# Minibinder variants against nitrate reductase

The target was nitrate reductase from Pseudomonadota.

Target sequence: MGSFRRDASHLASMERVKAITRERFELDEDMPLMVTEVACASPGCPPLETVVVFWTTPDTRHQFKVFKPLDQVDEDDVPFRWMKPALVVPEGYGCDCC

Starting binder: SEEEARRRLAYLEAAQRVVRRRMEEVLERYGPDDEEELSKFSIEIVRMYPPEFTNELWLVIMRAREEYRRRHQ

The predicted pose of the binder on its target:
Amino acid sequence: MGSFRRDASHLASMERVKAITRERFELDEDMPLMVTEVACASPGCPPLETVVVFWTTPDTRHQFKVFKPLDQVDEDDVPFRWMKPALVVPEGYGCDCC
Amino acid sequence: SEEEARRRLAYLEAAQRVVRRRMEEVLERYGPDDEEELSKFSIEIVRMYPPEFTNELWLVIMRAREEYRRRHQ
């Protein structure tokens, strides 16, 4: 099966995971939400994992990972709504992109 | 290194057992529907442990709550 088929399936899976996340955490359509599939080449790591990031204010970044390829993520992989505050990325941690 | 990975895994497994036990105590005290107290506990756990383990630890919390609900139905 070709790589172009993977691209279309990837977009559909991304939209599915975004929809689950928006519903779970009550995110408005205009709240930033990113879903990314990350490859890990190191021994002992999962081959692919899914990272979900969303912002509830300009300064409040939430993040969670699912240790599955994007197309295998389902509703049971997404944290419960009451865990939303626990998903906040600590200030100065894990990001130096500015 | 492989040695660091093995130590990290042993640490995570021990943390999972501690978090499971503490979550069961929270569930006994507050019940499975006290979202404020469950949220406070979840925040405490993620601040206590390295952030790279946050996902594994919230899975333990979720599973403990689900099991508790089944036992008390």

Nothing here was measured in the lab; all structures and binding effects were predicted by computation.

## Step 1: E35F and R65I

Two charged binder residues, Glu35 in helix 2 and Arg65 in helix 3, became hydrophobic. Neither had assignable contacts, because the starting design could not be placed reliably on the target. The pair was expected to hurt binding. The variant's placement was also uncertain, and the start remained the working design.

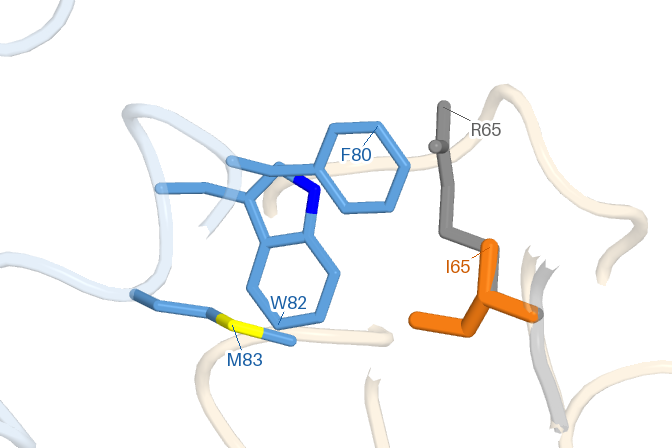
R65I near target Phe80, Trp82 and Met83, with the old binder laid onto the new pose (old side chain gray, new one orange, target residues blue). Each close-up shows one of several predicted models, with close polar atoms joined by dashes; the description keeps to bonds found in a majority of the models.

## Step 2: I61V and M62W

In binder helix 3, Ile61 shrank to valine and Met62 became a bulky tryptophan, both from unknown surroundings. By the model, this variant was less likely to bind. It was dropped, with no dependable pose to explain the loss.

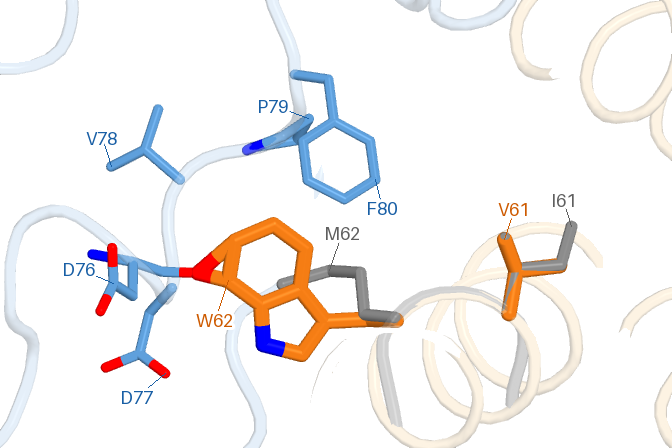
M62W and I61V near target Asp77, Pro79 and Phe80, with the old binder laid onto the new pose.

## Step 3: V46I and N55W

The binder's Val46 (helix 2) and Asn55 (helix 3), neither with established partners, both grew larger. Together the swaps were expected to hurt. The added hydrophobic surface did not settle the binder into a clear pose, and neither was kept.

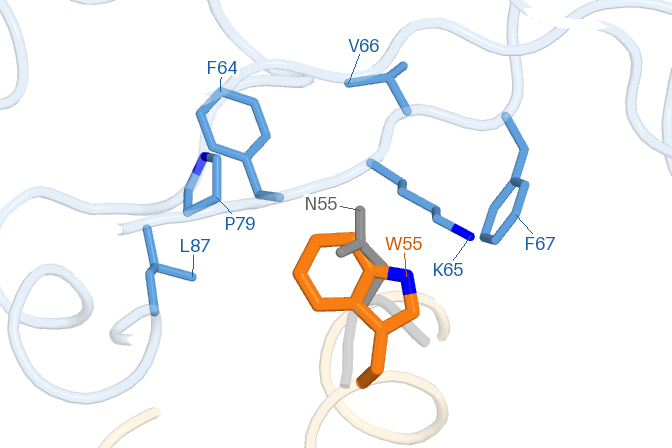
N55W beside target Phe64, Lys65 and Phe67.

## Step 4: E56D and I61M

This step shortened the binder's Glu56 while keeping its charge, and traded branched Ile61 for flexible methionine. Contacts for both helix 3 residues were undefined. Predicted binding became less likely, for no visible structural reason, so the start stayed.

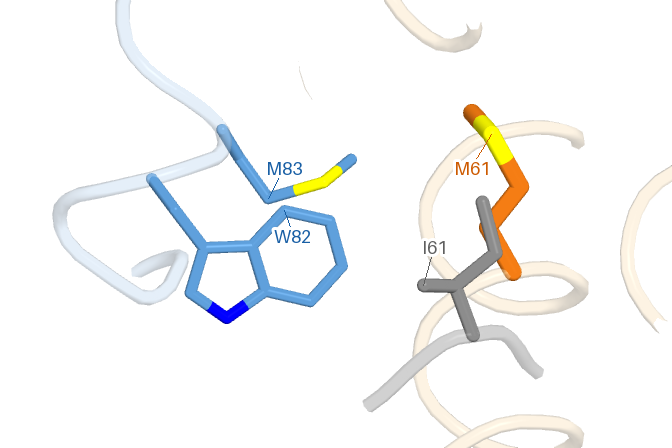
I61M beside target Trp82 and Met83.

## Step 5: I61Y and E66N

Still without known contacts, binder helix 3 received an aromatic ring in place of Ile61 and a neutral amide in place of Glu66. The model expected this to hurt. The pose remained too uncertain to blame either swap, and both were discarded.

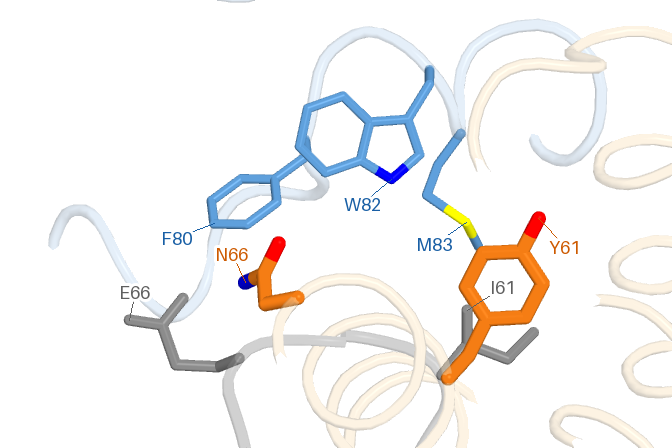
I61Y and E66N with target Phe80, Trp82 and Met83.

## Step 6: V46W

The binder's Val46, its partners still unresolved, was changed alone to tryptophan. Binding was less likely, by the model, and valine stayed. The ring may have been too large for the position, though no trustworthy pose supported that inference.

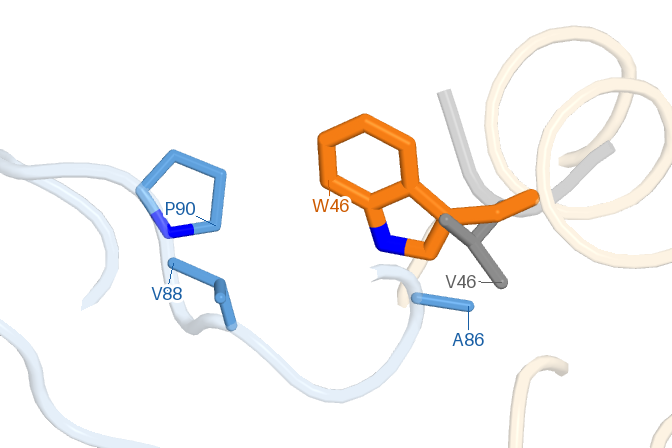
V46W near target Ala86, Val88 and Pro90.

## Step 7: S42A and V46I

In binder helix 2, Ser42 lost its hydroxyl and Val46 gained a carbon; what either had touched was unclear. These modest changes were expected to hurt and were left behind. Again there were no reliable contacts to interpret.

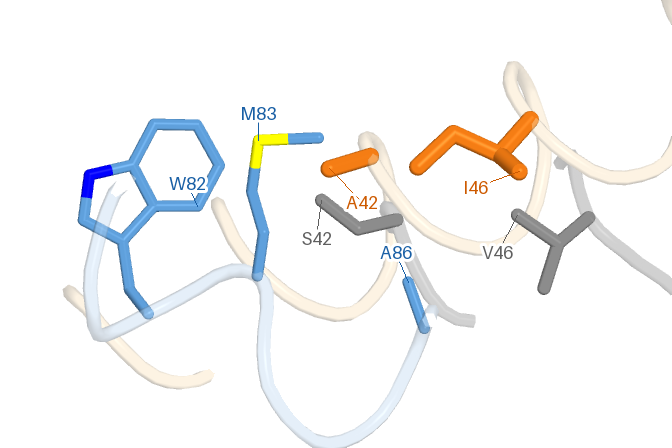
S42A and V46I with target Trp82, Met83 and Ala86.

## Step 8: N55S and E56H

Two neighbors in binder helix 3, both without defined contacts, changed together: Asn55 to serine and Glu56 to histidine. The variant was far more likely to bind, by the model, and became the working design.

The binder now had a well-defined pose, with Ser55 against target Lys65 and Phe67, while its His56 found no consistent partner. A small side chain at 55 may have let the helix approach closely, which would fit the loss with tryptophan in step 3. Removing the negative charge at 56 could also have mattered, so the credit belonged to the pair.

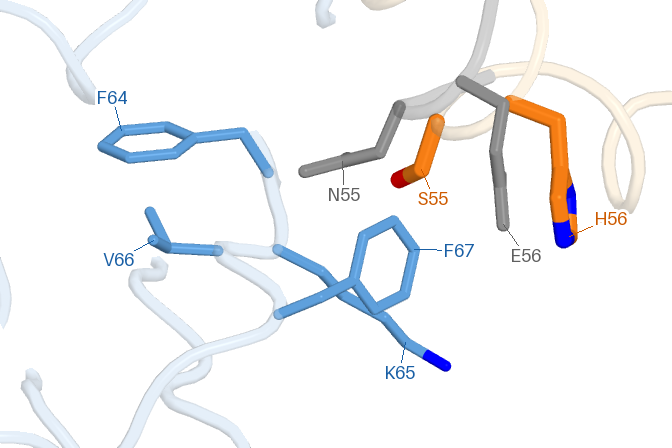
N55S and E56H beside target Phe64, Lys65, Val66 and Phe67.

## Step 9: S42N and L59V

Binder Ser42, which grazed target Trp82, Met83 and Ala86, became asparagine. Leu59 in binder helix 3, which rested on target Phe67, became valine. This was expected to hurt badly and was not kept. The defined pose vanished, perhaps because asparagine crowded a tight spot or because valine, a poorer helix former, unsettled helix 3.

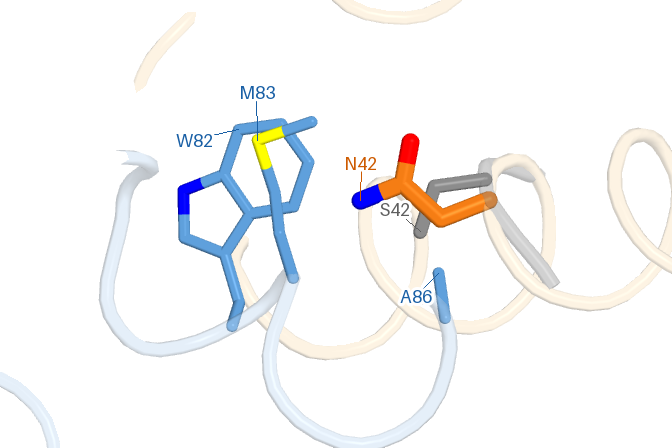
S42N near target Trp82, Met83 and Ala86, with the variant laid onto the earlier pose.

## Step 10: L38F and E66Y

Aromatics replaced Leu38 in binder helix 2, which lay against target Trp82, and binder Glu66, which lay against target Phe80. The model rated binding far less likely and could no longer place the binder with confidence. One or both rigid rings may have lacked room beside the target's own. The working design stood.

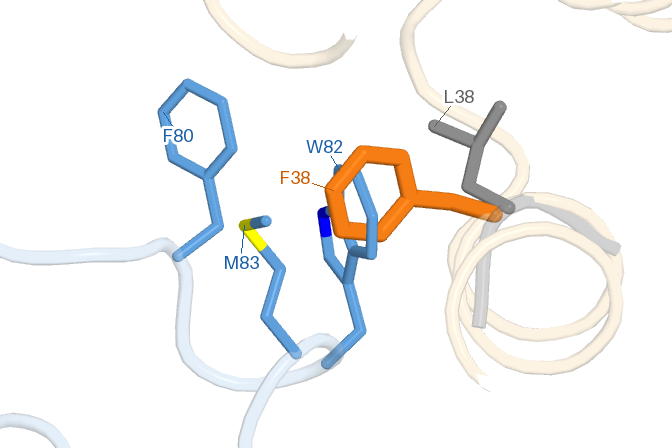
L38F near target Phe80, Trp82 and Met83, with the variant laid onto the earlier pose.

## Step 11: E52I and L59F

Glu52 in binder helix 3, lightly touching target Tyr93 and Cys98, became isoleucine, while binder Leu59, on target Phe67, became phenylalanine. Predicted binding was about unchanged. Neither new residue held a steady contact, and binder Trp58 lost target Pro79, suggesting that these contacts contributed little. The swaps were not carried forward.

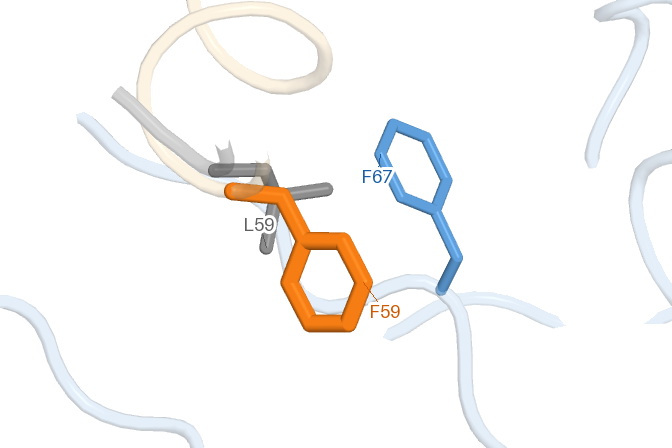
L59F with target Phe67.

## Step 12: I43V and E66I

Ile43 in binder helix 2, seated on target Pro85 and Ala86, was trimmed to valine. Binder Glu66, against target Phe80, became isoleucine. The pair was expected to help greatly and entered the working design.

Both positions kept their partners, so the gain probably came from a better fit. Isoleucine offers a phenyl ring a nonpolar surface without the cost of pulling water off a carboxylate, and valine might sit more easily against the target's helix. Neither swap was tested alone.

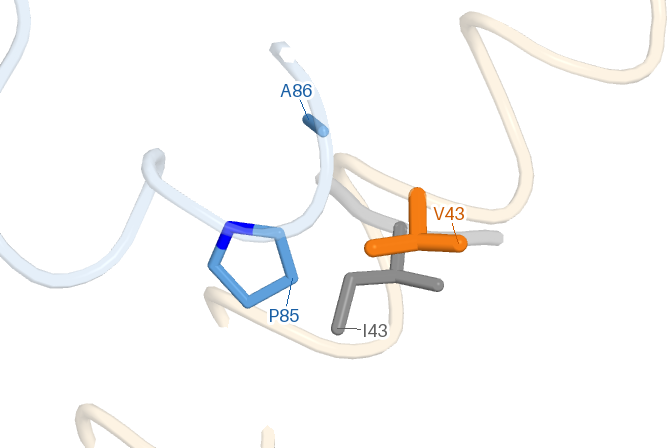
I43V beside target Pro85 and Ala86.

## Step 13: L38D and I66M

The binder's Leu38, on target Trp82, became aspartate, and its Ile66, on target Phe80, became methionine. Binding was far less likely, by the model, and both swaps were rejected. No reliable pose survived. A short, charged side chain plausibly made a poor cover for the target's tryptophan, although methionine's flexibility may also have cost something.

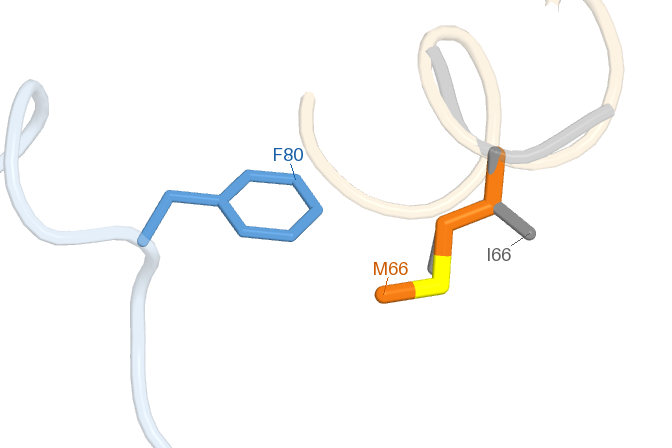
I66M near target Phe80, with the variant laid onto the earlier pose.

## Step 14: V46A

Binder Val46, now in contact with target Ala86, was cut back to alanine. This single swap was expected to help, and it joined the working design.

Ala46 still met target Ala86. Elsewhere, binder Glu52 gained a backbone hydrogen bond to target Tyr93, and binder Trp58 left target Pro79 while picking up Ala86 and Leu87. The smaller side chain seemingly let the surfaces settle together, consistent with the earlier losses involving isoleucine or tryptophan here.

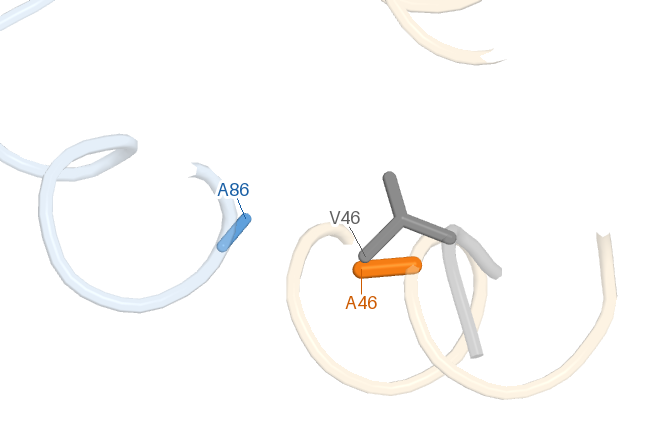
V46A beside target Ala86.

## Step 15: E35H and L59I

Histidine replaced binder Glu35, which leaned on target Trp82, and isoleucine replaced binder Leu59, which touched target Phe67. The model saw little difference, so the working design stayed. Both new residues kept those partners, suggesting that neither contact required an exact shape.

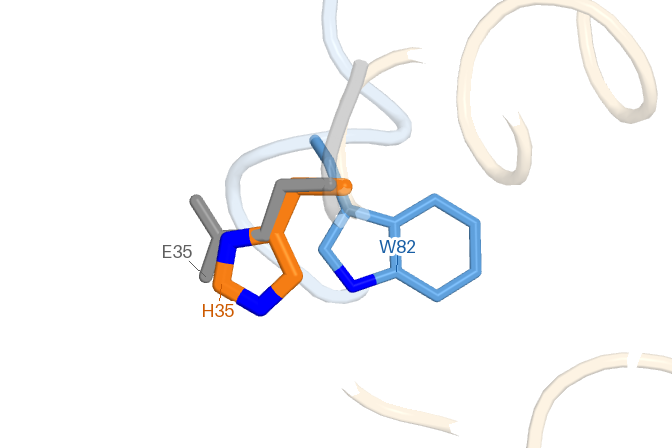
E35H beside target Trp82.

## Step 16: E52G and W58L

Binder Glu52, with its backbone hydrogen bond to target Tyr93, became glycine. In the same helix, Trp58, which covered target Met83, Ala86 and Leu87, became leucine. The result was more likely to bind, by the model, and took over as the working design.

Gly52 only brushed target Tyr93 and Asp96, while Leu58 retained target Met83 and Ala86. Target Cys98 gained a hydrogen bond to its backbone from binder Arg8, plus packing from binder His56, and binder Leu59 left target Phe67. Less bulk may have allowed a better overall seating, but the two swaps' shares could not be separated.

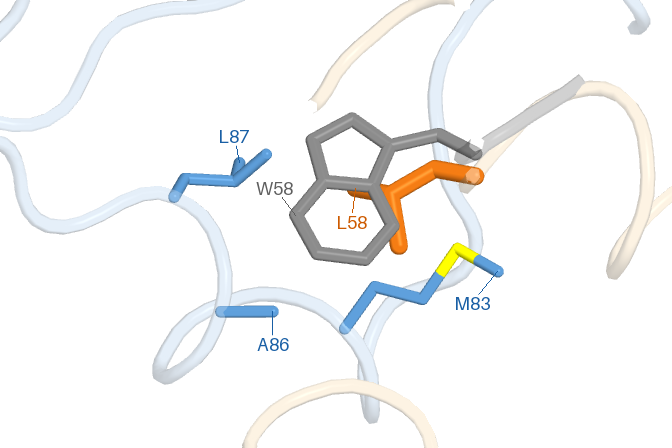
W58L with target Met83, Ala86 and Leu87.

## Step 17: E35W and R47M

In binder helix 2, Glu35, against target Trp82, became tryptophan, and Arg47, just reaching target Pro85, became methionine. The pair was expected to make little difference and was not adopted. Trp35 still met target Trp82, while Met47 had no stable partner. As with histidine earlier, a ring at 35 appeared to add little.

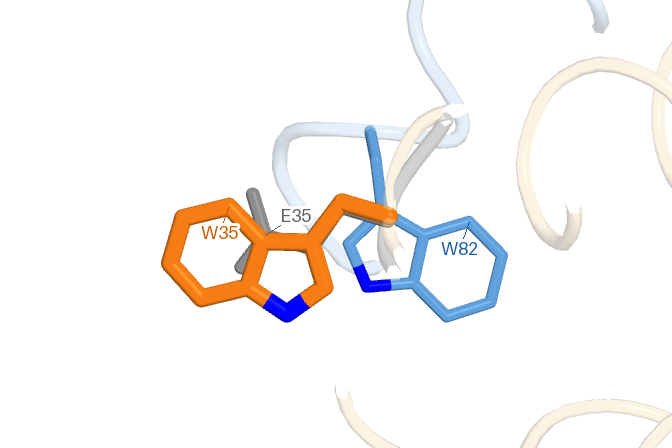
E35W beside target Trp82.

## Step 18: R65V

Binder Arg65, lying against target Phe80 and Trp82, became valine. By the model, binding was about as likely as before, and arginine stayed. Valine reached both rings too, so the position probably supplied packing that did not depend on a positive charge.

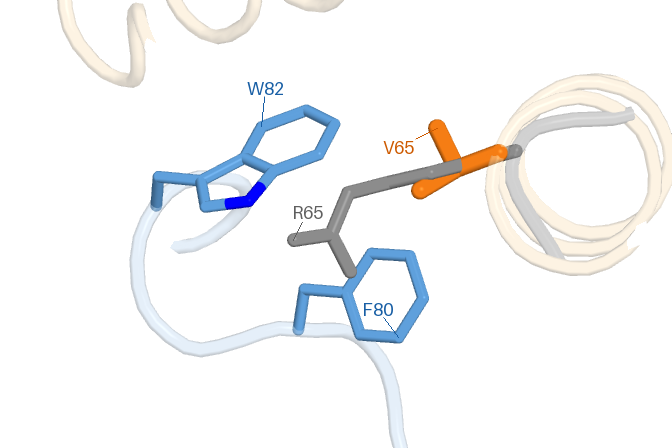
R65V with target Phe80 and Trp82.

## Step 19: A46M and I61Y

The binder's Ala46, on target Ala86, grew to methionine, and its Ile61, on target Met83, grew to tyrosine. These swaps were expected to hurt severely and were dropped.

Met46 still touched target Ala86, and Tyr61 reached target Trp82 as well as Met83, but binder His56 lost target Cys98. Extra bulk may have wedged the binder out of its better seating. Either swap could have been responsible, since larger residues at both positions had appeared in earlier losing variants.

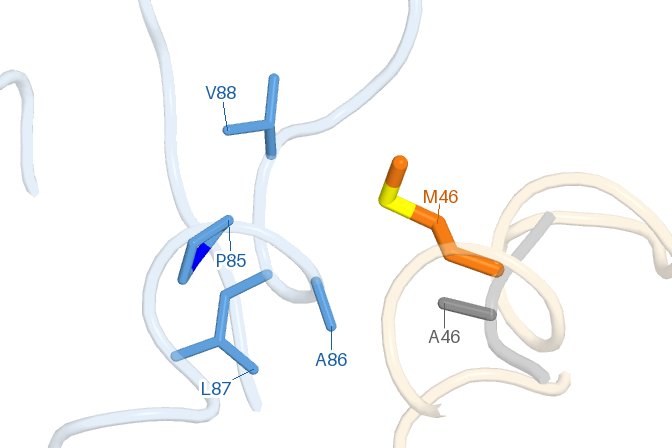
A46M near target Pro85, Ala86, Leu87 and Val88.

## The best design and what the target favored

The step 16 design ranked highest and was far more likely to bind than the start, by the model. It carried I43V, V46A, E52G, N55S, E56H, W58L and E66I, and its interface was predicted with confidence.

Final binder: SEEEARRRLAYLEAAQRVVRRRMEEVLERYGPDDEEELSKFSVEIARMYPPGFTSHLLLVIMRARIEYRRRHQ

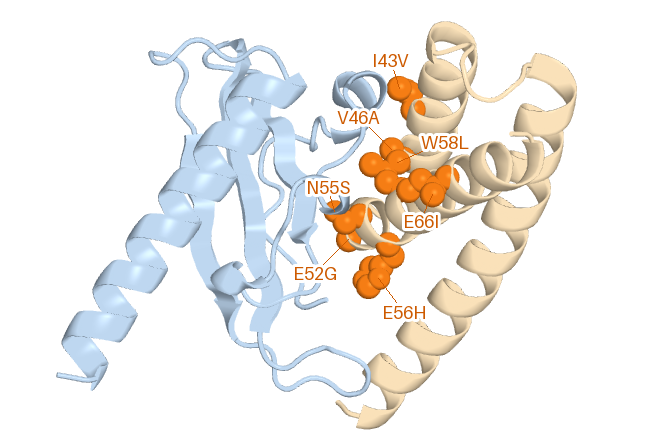
The final complex, with the target pale blue, the binder pale orange and side chains that differ from the start as orange spheres.

The predictions favored mostly nonaromatic packing around the target's Phe80, Trp82 and Met83. On the binder, that meant Leu38 against Trp82, Leu58 and Ile61 against Met83, Ile66 against Phe80, and Met62 spanning Pro79, Phe80 and Met83. Binder Ser39 added a hydrogen bond to the backbone of target Trp82.

Small side chains were favored opposite target Pro85 and Ala86: valine at binder position 43 and alanine at 46, the only predicted gain traced to a single swap. Small, polar Ser55 on the binder hydrogen-bonded to the backbone of target Lys65 and shared target Phe67 with binder His56, which joined binder Arg8 at target Cys98.

Binder positions 35 and 65 accepted varied side chains once a pose was established, and 59 tolerated isoleucine or phenylalanine. The predictions argued against bulk at 46. More tentatively, because the evidence came from pairs, they disfavored aspartate or phenylalanine at 38, asparagine at 42, tryptophan at 55, and tyrosine at 61 or 66.